# Designing a minibinder against a MepB family protein

The target is a MepB family protein from Bacillus thuringiensis.

Target sequence: MNKGGVFLNNFNDTIRNLNNIVYKPNNLMITNLKEEKQNAEYAGCLFHLNNKTIRFRKSKLTPNKIGQFVSFWEKDENMRNRAFSYEAAPDLLVITCIADNKVGQFIFPKEILLKEKILRTQNQTGKMAMRMLYLLFKWNK

Starting binder: MRRIEAATLPDDDREITAYVAAEAAEEVAEMLRDRGADATLERYDEMAVIKIKVSPDGDGLFTAEEVVALLEEIQEELEAAE

Here is the predicted structure of the unmutated complex.
């Protein structure tokens, strides 16, 4: 884990900051925190927030394209990347975007991810990534 | 209160998906259209999605950057009206 500047930290530093700034002040308790190592570039992890299950990602800036990029995929039995399934999906996908010391958080219920064809089913392949277009971040805490 | 909750751009770069609170969905869609955007509303139970067509050069379509600016203006107007 790099803490000295240019390189991104692992999911622990990201989650600790969110816990202190967002979750604890709102009486939300993180439990069952587990890393999703195949998406470590995006601080991938799973956890419970009280009674909701969360898949978490931190997006990356892309200097030549609007917005920030984030991926969320798993390996199938043939070691190929595939989208996560609706059947096994957590209740929420939470994506944090950071820019200029501002933090935005986007929360997607699994039912919306299903209807927007992001989660895989028998009838849809799903998606392995999103480009987050940030609105004006109001991170001021 | 934040009414436009998220916006994403799919890999094909042809439209923005805006995730909007259900109770504000019609108003946001109308505000987008009044400003010239090609916006289509799709309602789900507690949330709505607005699909907004984009292109790099406009035959009446905005770029992705212009749509993001419109969404920010609309959000600010909605917050100011509260």
């Amino acid at each position: 884990m790099n803490k000295g500047g240019v390189f991104l930290n692992n999911f622990n530093d990201t989650i600790r900051n969110l816990n202190n700034i967002v979750y604890k002040p709102n009486n939300l308790m993180i439990t069952n925190l587990k890393e999703e190592k195949q998406n470590a570039e995006y601080a991938g992890c799973l956890f419970h927030l009280n009674n909701k299950t969360i898949r978490f990602r931190k997006s990356k800036l892309t200097p030549n394209k609007i917005g920030q990029f984030v991926s969320f995929w798993e390996k199938d039995e043939n070691m190929r990347n595939r989208a996560f399934s609706y059947e096994a999906a957590p209740d929420l996908l939470v994506i944090t975007c950071i820019a200029d010391n501002k933090v935005g958080q986007f929360i997607f219920p699994k039912e919306i991810l299903l209807k927007e064809k992001i989660l895989r089913t028998q009838n849809q392949t799903g998606k392995m990534a999103m480009r987050m277009l940030y609105l004006l971040f109001k991170w001021n805490k | 209160m934040r009414r436009i909750e998220a916006a994403t751009l799919p890999d094909d770069d042809r439209e923005i998906t805006a995730y909007v609170a259900a109770e504000a969905a019609e108003e946001v869609a109308e505000m987008l259209r009044d400003r010239g955007a090609d916006a289509t509303l799709e309602r789900y139970d507690e949330m709505a999605v607005i699909k907004i067509k984009v292109s790099p050069d406009g035959d009446g379509l905005f770029t992705a950057e212009e749509v993001v600016a419109l969404l920010e203006e609309i959000q600010e107007e909605l917050e100011a009206a509260e």

All the structures and binding effects here are computational predictions, and none has been measured.

## Y19F/V28L/Y44D/K51T

Introduce Y19F/V28L/Y44D/K51T and what you get is a steep decline in predicted binding relative to the reference, meaning the best design so far, here the starting binder.

In the reference, binder Tyr19 lies against the target's Phe108, Ile112 and Glu116. Binder Tyr44 and Lys51 also engage Glu116, through a hydrogen bond and a salt bridge respectively, while Val28 makes no lasting contact. The mutant has no reliable bound pose. Removing those polar partners and putting an aspartate near the acidic Glu116 is a plausible cause.

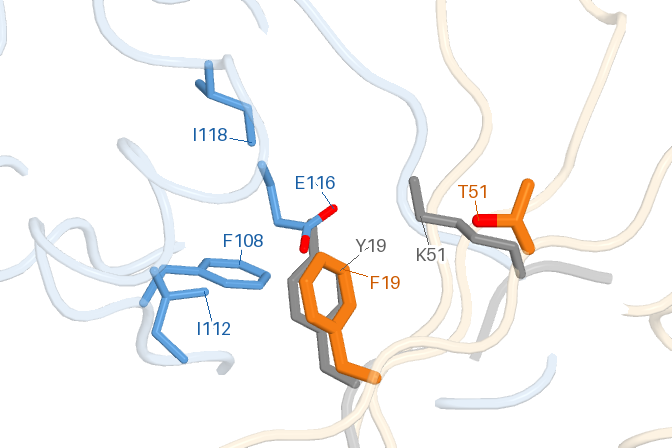
Y19F and K51T near target Phe108, Ile112, Glu116 and Ile118, with old side chains gray, new ones orange and target residues blue. The close-ups each come from a single predicted structure, whose polar contacts are dashed; the description keeps to bonds found in a majority of the models.

## R2E/E5A/A7G/V68T

If R2E/E5A/A7G/V68T is engineered into this binder, the target is expected to find it a much looser partner.

Binder Ala7, in the first strand, forms a backbone hydrogen bond with target Leu133, and Val68 in the second helix leans on the same leucine. Arg2 has no regular contact, and Glu5 only grazes target Phe106. The mutant cannot be placed with confidence. Glycine may loosen the strand and threonine may suit the leucine poorly, but the effects cannot be separated.

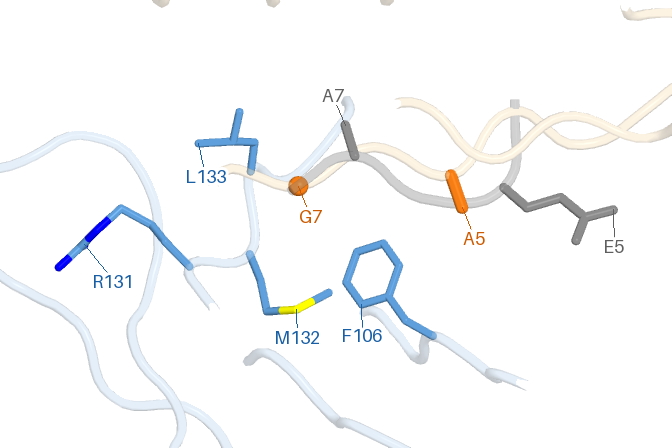
E5A and A7G overlaid on the reference pose, near target Phe106, Arg131, Met132 and Leu133.

## I4S

The thing to know about I4S is that it greatly weakens the predicted interaction with the target.

Ile4 sits in the binder's opening loop, against target Leu135. With a small, polar serine there, no convincing complex emerges. This suggests that hydrophobic bulk matters here, whether for touching the target or for organizing the binder's N-terminus.

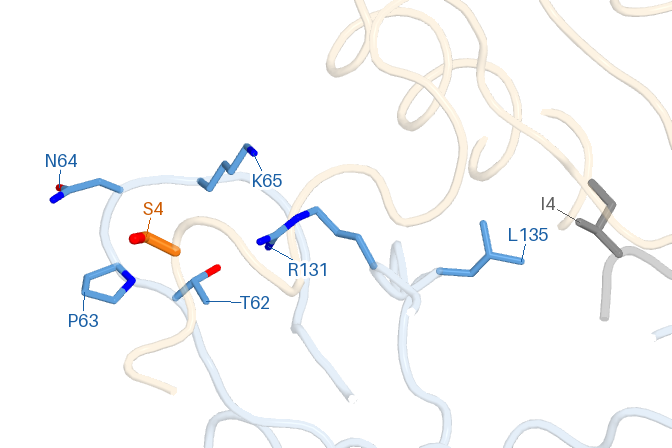
I4S overlaid on the reference pose, with target residues including Lys65, Arg131 and Leu135.

## R2I

Introduce R2I and predicted binding falls sharply.

Arg2, in the same binder loop, has no persistent target contact, yet replacing it with isoleucine leaves the binding mode unresolved. The contacts do not explain this result.

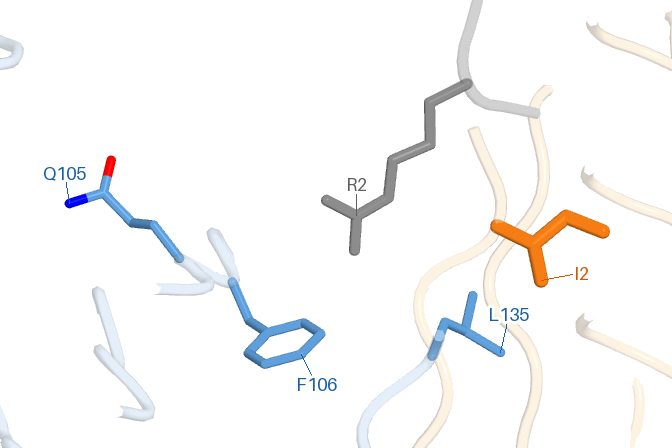
R2I overlaid on the reference pose, near target Gln105, Phe106 and Leu135.

## A7E/Y44H/V49T/E65T

With A7E/Y44H/V49T/E65T built in, the binder is predicted to be a far looser partner.

The original side chains cover much of the binder's footprint: Ala7 meets target Leu133, Tyr44 meets Ile112, Lys115 and Glu116, Val49 meets Glu116, and Glu65 meets Ile66. The mutant yields no trustworthy pose. A charge beside Leu133 and a smaller ring at position 44 are both reasonable suspects.

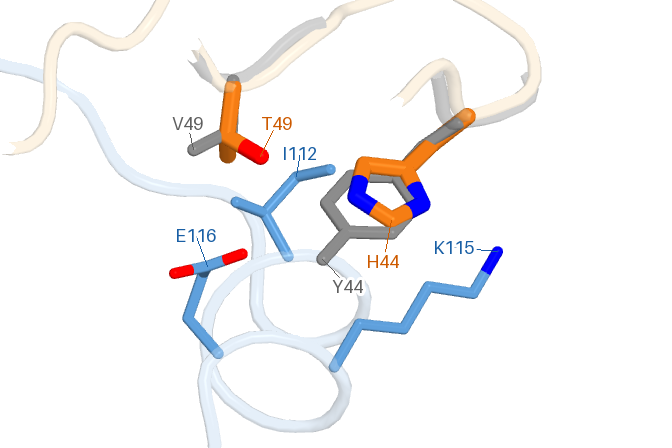
Y44H and V49T overlaid on the reference pose, near target Ile112, Lys115 and Glu116.

## E5A

The thing to know about E5A is that it leaves the predicted interaction essentially alone.

Binder Glu5 only brushes target Phe106, and alanine brushes Phe106 and Tyr134, so the glutamate seems to contribute little in this pose. Elsewhere, binder Ile4 leaves target Leu135, Ala6 leaves Phe108, and Asp13 loses its salt bridge to Lys65. Those contacts appear dispensable, which makes the loss of Leu135 contact an incomplete explanation for I4S. The reference stays the same.

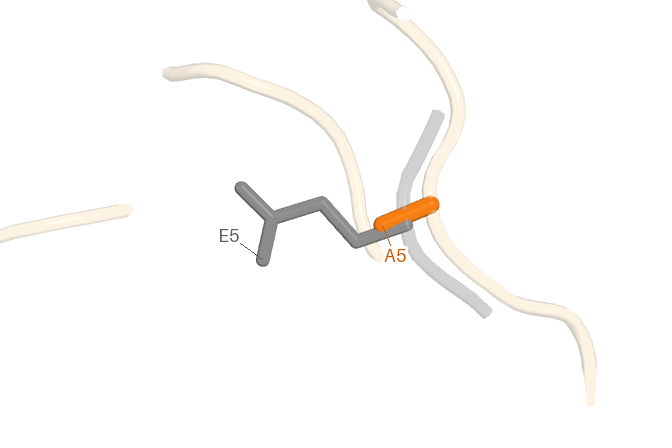
E5A, with no target residue close enough to be drawn.

## A6I/K51M/E72K/E79D

Introduce A6I/K51M/E72K/E79D and you get a large drop in computed binding.

Binder Ala6 fits against target Phe106 and Phe108, where a branched isoleucine may be too bulky. Methionine cannot reproduce binder Lys51's salt bridge to target Glu116. In the second helix, Glu72 touches target Leu135, while Glu79 has no stable contact. With no dependable pose for the mutant, crowding and lost charge pairing remain guesses.

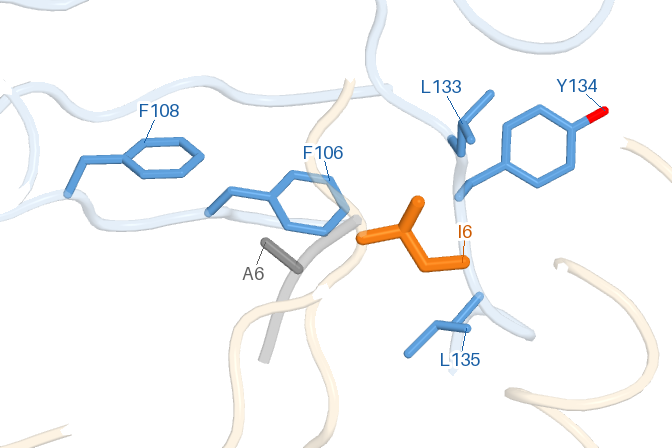
A6I overlaid on the reference pose, near target Phe106, Phe108 and Leu133 through Leu135.

## A6V/Y19N/Y44V/D45Q

If A6V/Y19N/Y44V/D45Q is engineered in, the target should find the binder much harder to hold, according to the prediction.

Binder Ala6 again gains a branch beside the target's phenylalanines, and both tyrosines around target Ile112 and Glu116 lose their rings. Binder Asp45 only skims target Lys115. No clear binding mode survives, perhaps because asparagine and valine cover far less surface than the tyrosines.

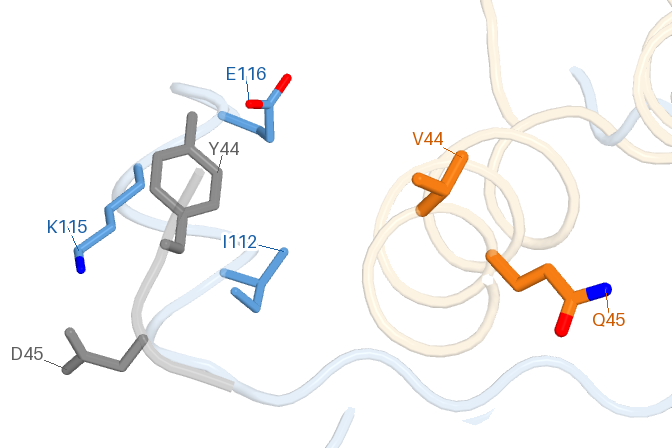
Y44V and D45Q overlaid on the reference pose, near target Ile112, Lys115 and Glu116.

## I4F/E5Q/Y44R/K51R

The thing to know about I4F/E5Q/Y44R/K51R is that it severely weakens the modelled interaction.

On paper these substitutions look reasonable. Binder position 4 stays hydrophobic beside target Leu135, position 5 is barely engaged, and arginines at 44 and 51 could pair with target Glu116. Yet the mutant has no credible pose. Side-chain shape may matter as much as charge, and Arg44 might also be repelled by target Lys115.

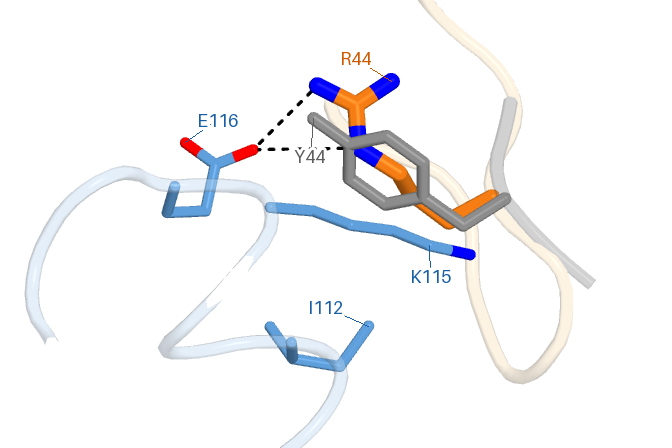
Y44R near target Ile112, Lys115 and Glu116.

## A7E/P10Y/E72A/E79D

Introduce A7E/P10Y/E72A/E79D and the result is a major decline in predicted binding.

Glutamate again replaces binder Ala7 beside target Leu133, and alanine shortens the side chain with which Glu72 reaches target Leu135. Neither Pro10 nor Glu79 holds a regular contact. The mutant's placement is uncertain. Both mutants carrying A7E fare badly, consistent with a cost for burying charge, though neither isolates it.

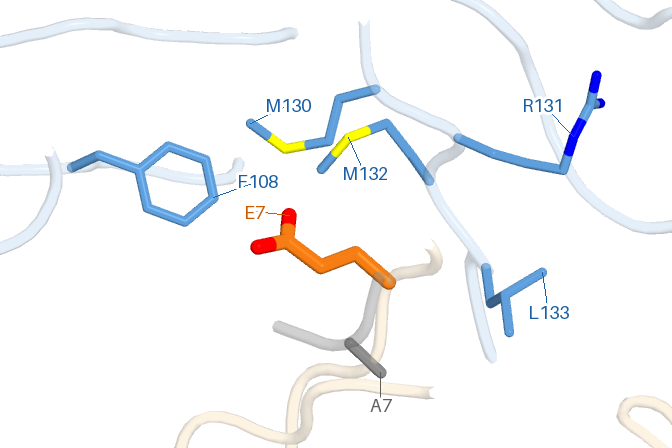
A7E near target Phe108 and Met130 through Leu133.

## E65K

If E65K is engineered into this binder, the target is predicted to find it a virtually unchanged partner.

Glu65, in the binder's second helix, rests against target Ile66, whereas lysine makes only glancing contact. Since both charge reversal and looser packing are tolerated, this position probably contributes little. The substitution is not carried forward.

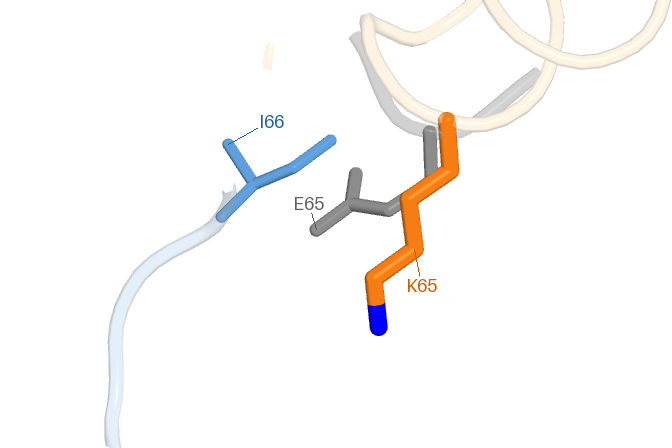
E65K beside target Ile66.

## P10V/Y19N/M47R/K51N

The thing to know about P10V/Y19N/M47R/K51N is that it drastically weakens predicted binding.

Binder Pro10 has no settled contact, but Tyr19 and Met47 cover target Ile112, and Lys51 pairs with target Glu116. The mutant gives no well-defined complex. Surrounding a hydrophobic isoleucine with polar and charged groups, while removing the neighboring salt bridge, could account for that.

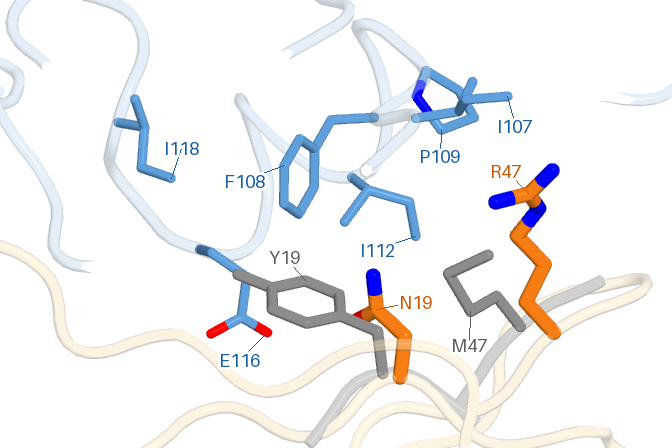
Y19N and M47R near target residues including Phe108, Ile112, Glu116 and Ile118.

## A7L/L71Y/E72I/E79N

Introduce A7L/L71Y/E72I/E79N and what you get is a decline in predicted binding.

Binder Leu7 keeps alanine's backbone hydrogen bond and packing with target Leu133 and also reaches Leu135. Tyr71 and Ile72 touch Leu135, as their predecessors did, and Asn79 picks up target Phe137.

The binder also shifts. Its Glu5 gains a backbone hydrogen bond to target Leu135, while the Ile4–Leu135, Ala6–Phe108 and Asp13–Lys65 contacts disappear. E5A lost those at no apparent cost, so the likelier problem may be extra bulk around Leu135 pushing the binder into a poorer fit.

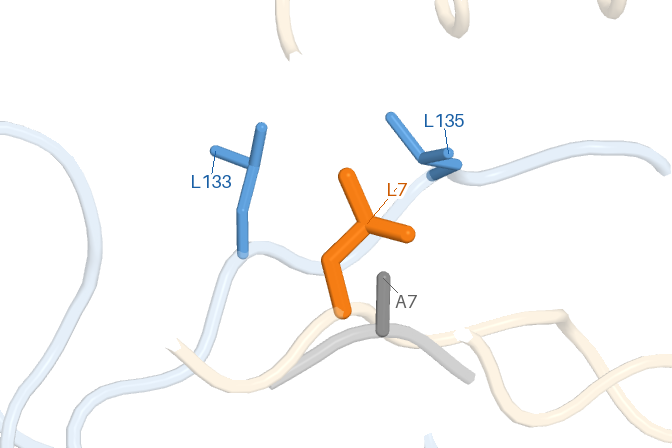
A7L beside target Leu133 and Leu135.

## E72N

If E72N is engineered into this binder, the target is expected to find it a much tighter partner.

Where binder Glu72 rests on target Leu135, asparagine packs against Leu136 and hydrogen bonds to its backbone. Its short, neutral amide can donate a hydrogen bond, which a charged glutamate cannot, and this may anchor the helix. Lysine, alanine and isoleucine lack that amide, though they appeared only alongside other substitutions.

The binder's N-terminus rearranges too. Ile4 trades target Leu135 for Phe137, and Glu5 forms a salt bridge with target Lys138. These gains apparently outweigh binder Arg3 approaching the like-charged Lys138 and Asp13 losing target Lys65. This mutant becomes the reference.

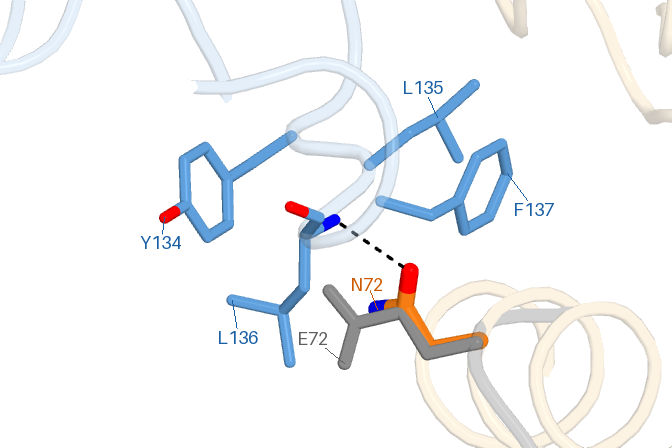
E72N near target Tyr134, Leu135, Leu136 and Phe137.

## E42S/F62P/A69D/E79R

The thing to know about E42S/F62P/A69D/E79R is that it strengthens the predicted interaction beyond the E72N reference.

Glu42, in the binder's third strand, sits close to target Glu116, and serine removes that pairing of negative charges. Binder positions 62 and 69 have no consistent contact before or after, and Arg79 gives up Glu79's faint touch on target Phe137. The salt bridge from binder Asp13 to target Lys65 returns. Relief of repulsion is an attractive explanation, but no substitution is tested alone. All four carry forward into the new reference.

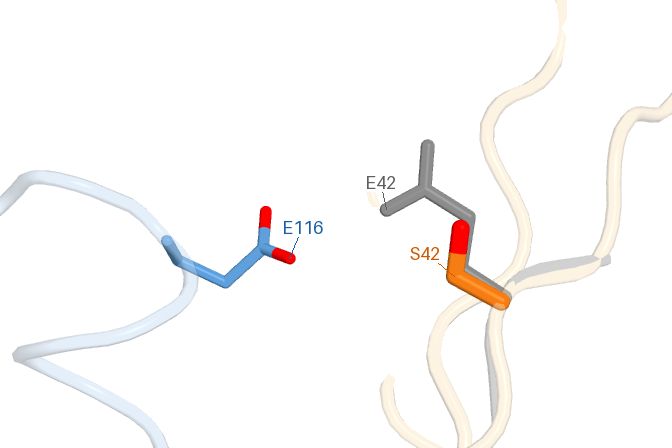
E42S beside target Glu116.

## E5L/D13P/E46G/E65Y

Introduce E5L/D13P/E46G/E65Y and predicted binding declines.

Binder Leu5 merely grazes target Phe106, losing Glu5's salt bridge to Lys138, and Pro13 cannot replace Asp13's bridge to target Lys65. Tyr65 still lies against target Ile66, and position 46 remains unengaged. Binder Arg3 no longer sits near Lys138, but that relief seems too small to offset the lost bridges. Glu5, expendable in the starting binder, may matter now that it has a partner. The reference is retained.

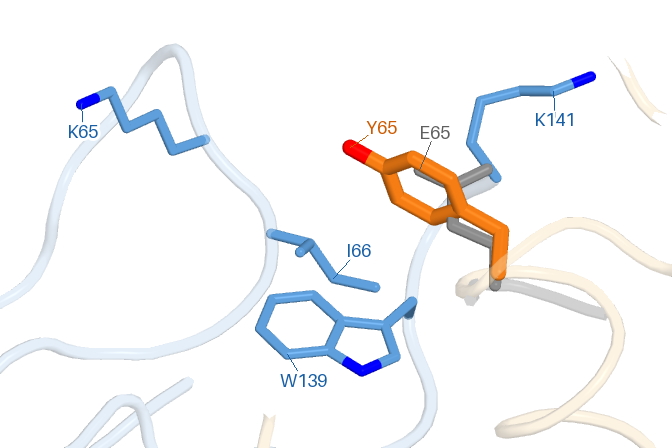
E65Y near target Lys65, Ile66, Trp139 and Lys141.

## The final design

The best design carries E42S/F62P/A69D/E72N/E79R. It is predicted to bind far better than the starting binder, with a confidently modelled interface.

Final binder: MRRIEAATLPDDDREITAYVAAEAAEEVAEMLRDRGADATLSRYDEMAVIKIKVSPDGDGLPTAEEVVDLLNEIQEELRAAE

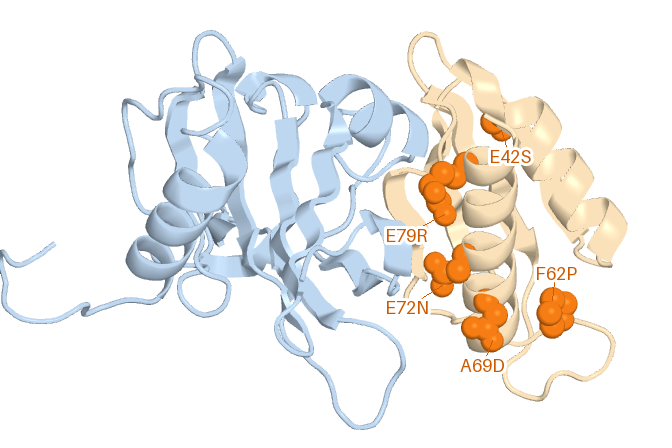
The final complex, with the target pale blue, the binder pale orange and side chains that differ from the start as orange spheres.

## What this target wants from a binder

The predictions favor a binder strand that pairs with the target backbone, Ala7 with Leu133 and Leu9 with Arg131. Small side chains at binder positions 6 and 7 appear to suit this fit, with hydrophobic Ile16, Val68 and Leu71 covering target Leu133 and Leu135.

The clearest predicted gain comes from asparagine at binder position 72, which bonds to the backbone of target Leu136. Nearby, the predictions favor keeping isoleucine at binder position 4, against target Phe137, and Arg2, for reasons that remain unclear.

Around target Ile112 and Glu116, the favored binder residues are aromatic Tyr19 and Tyr44, hydrophobic Met47, positive Lys51 and neutral Ser42. Acidic binder residues at 5 and 13 complement target Lys138 and Lys65, while position 65 tolerates either charge.

The predictions argue against stripping away the tyrosine rings, placing acids near target Glu116, burying charge beside Leu133 or crowding Leu135. These cautions rest on combined substitutions, so they are less certain than the preferences at binder positions 2, 4 and 72.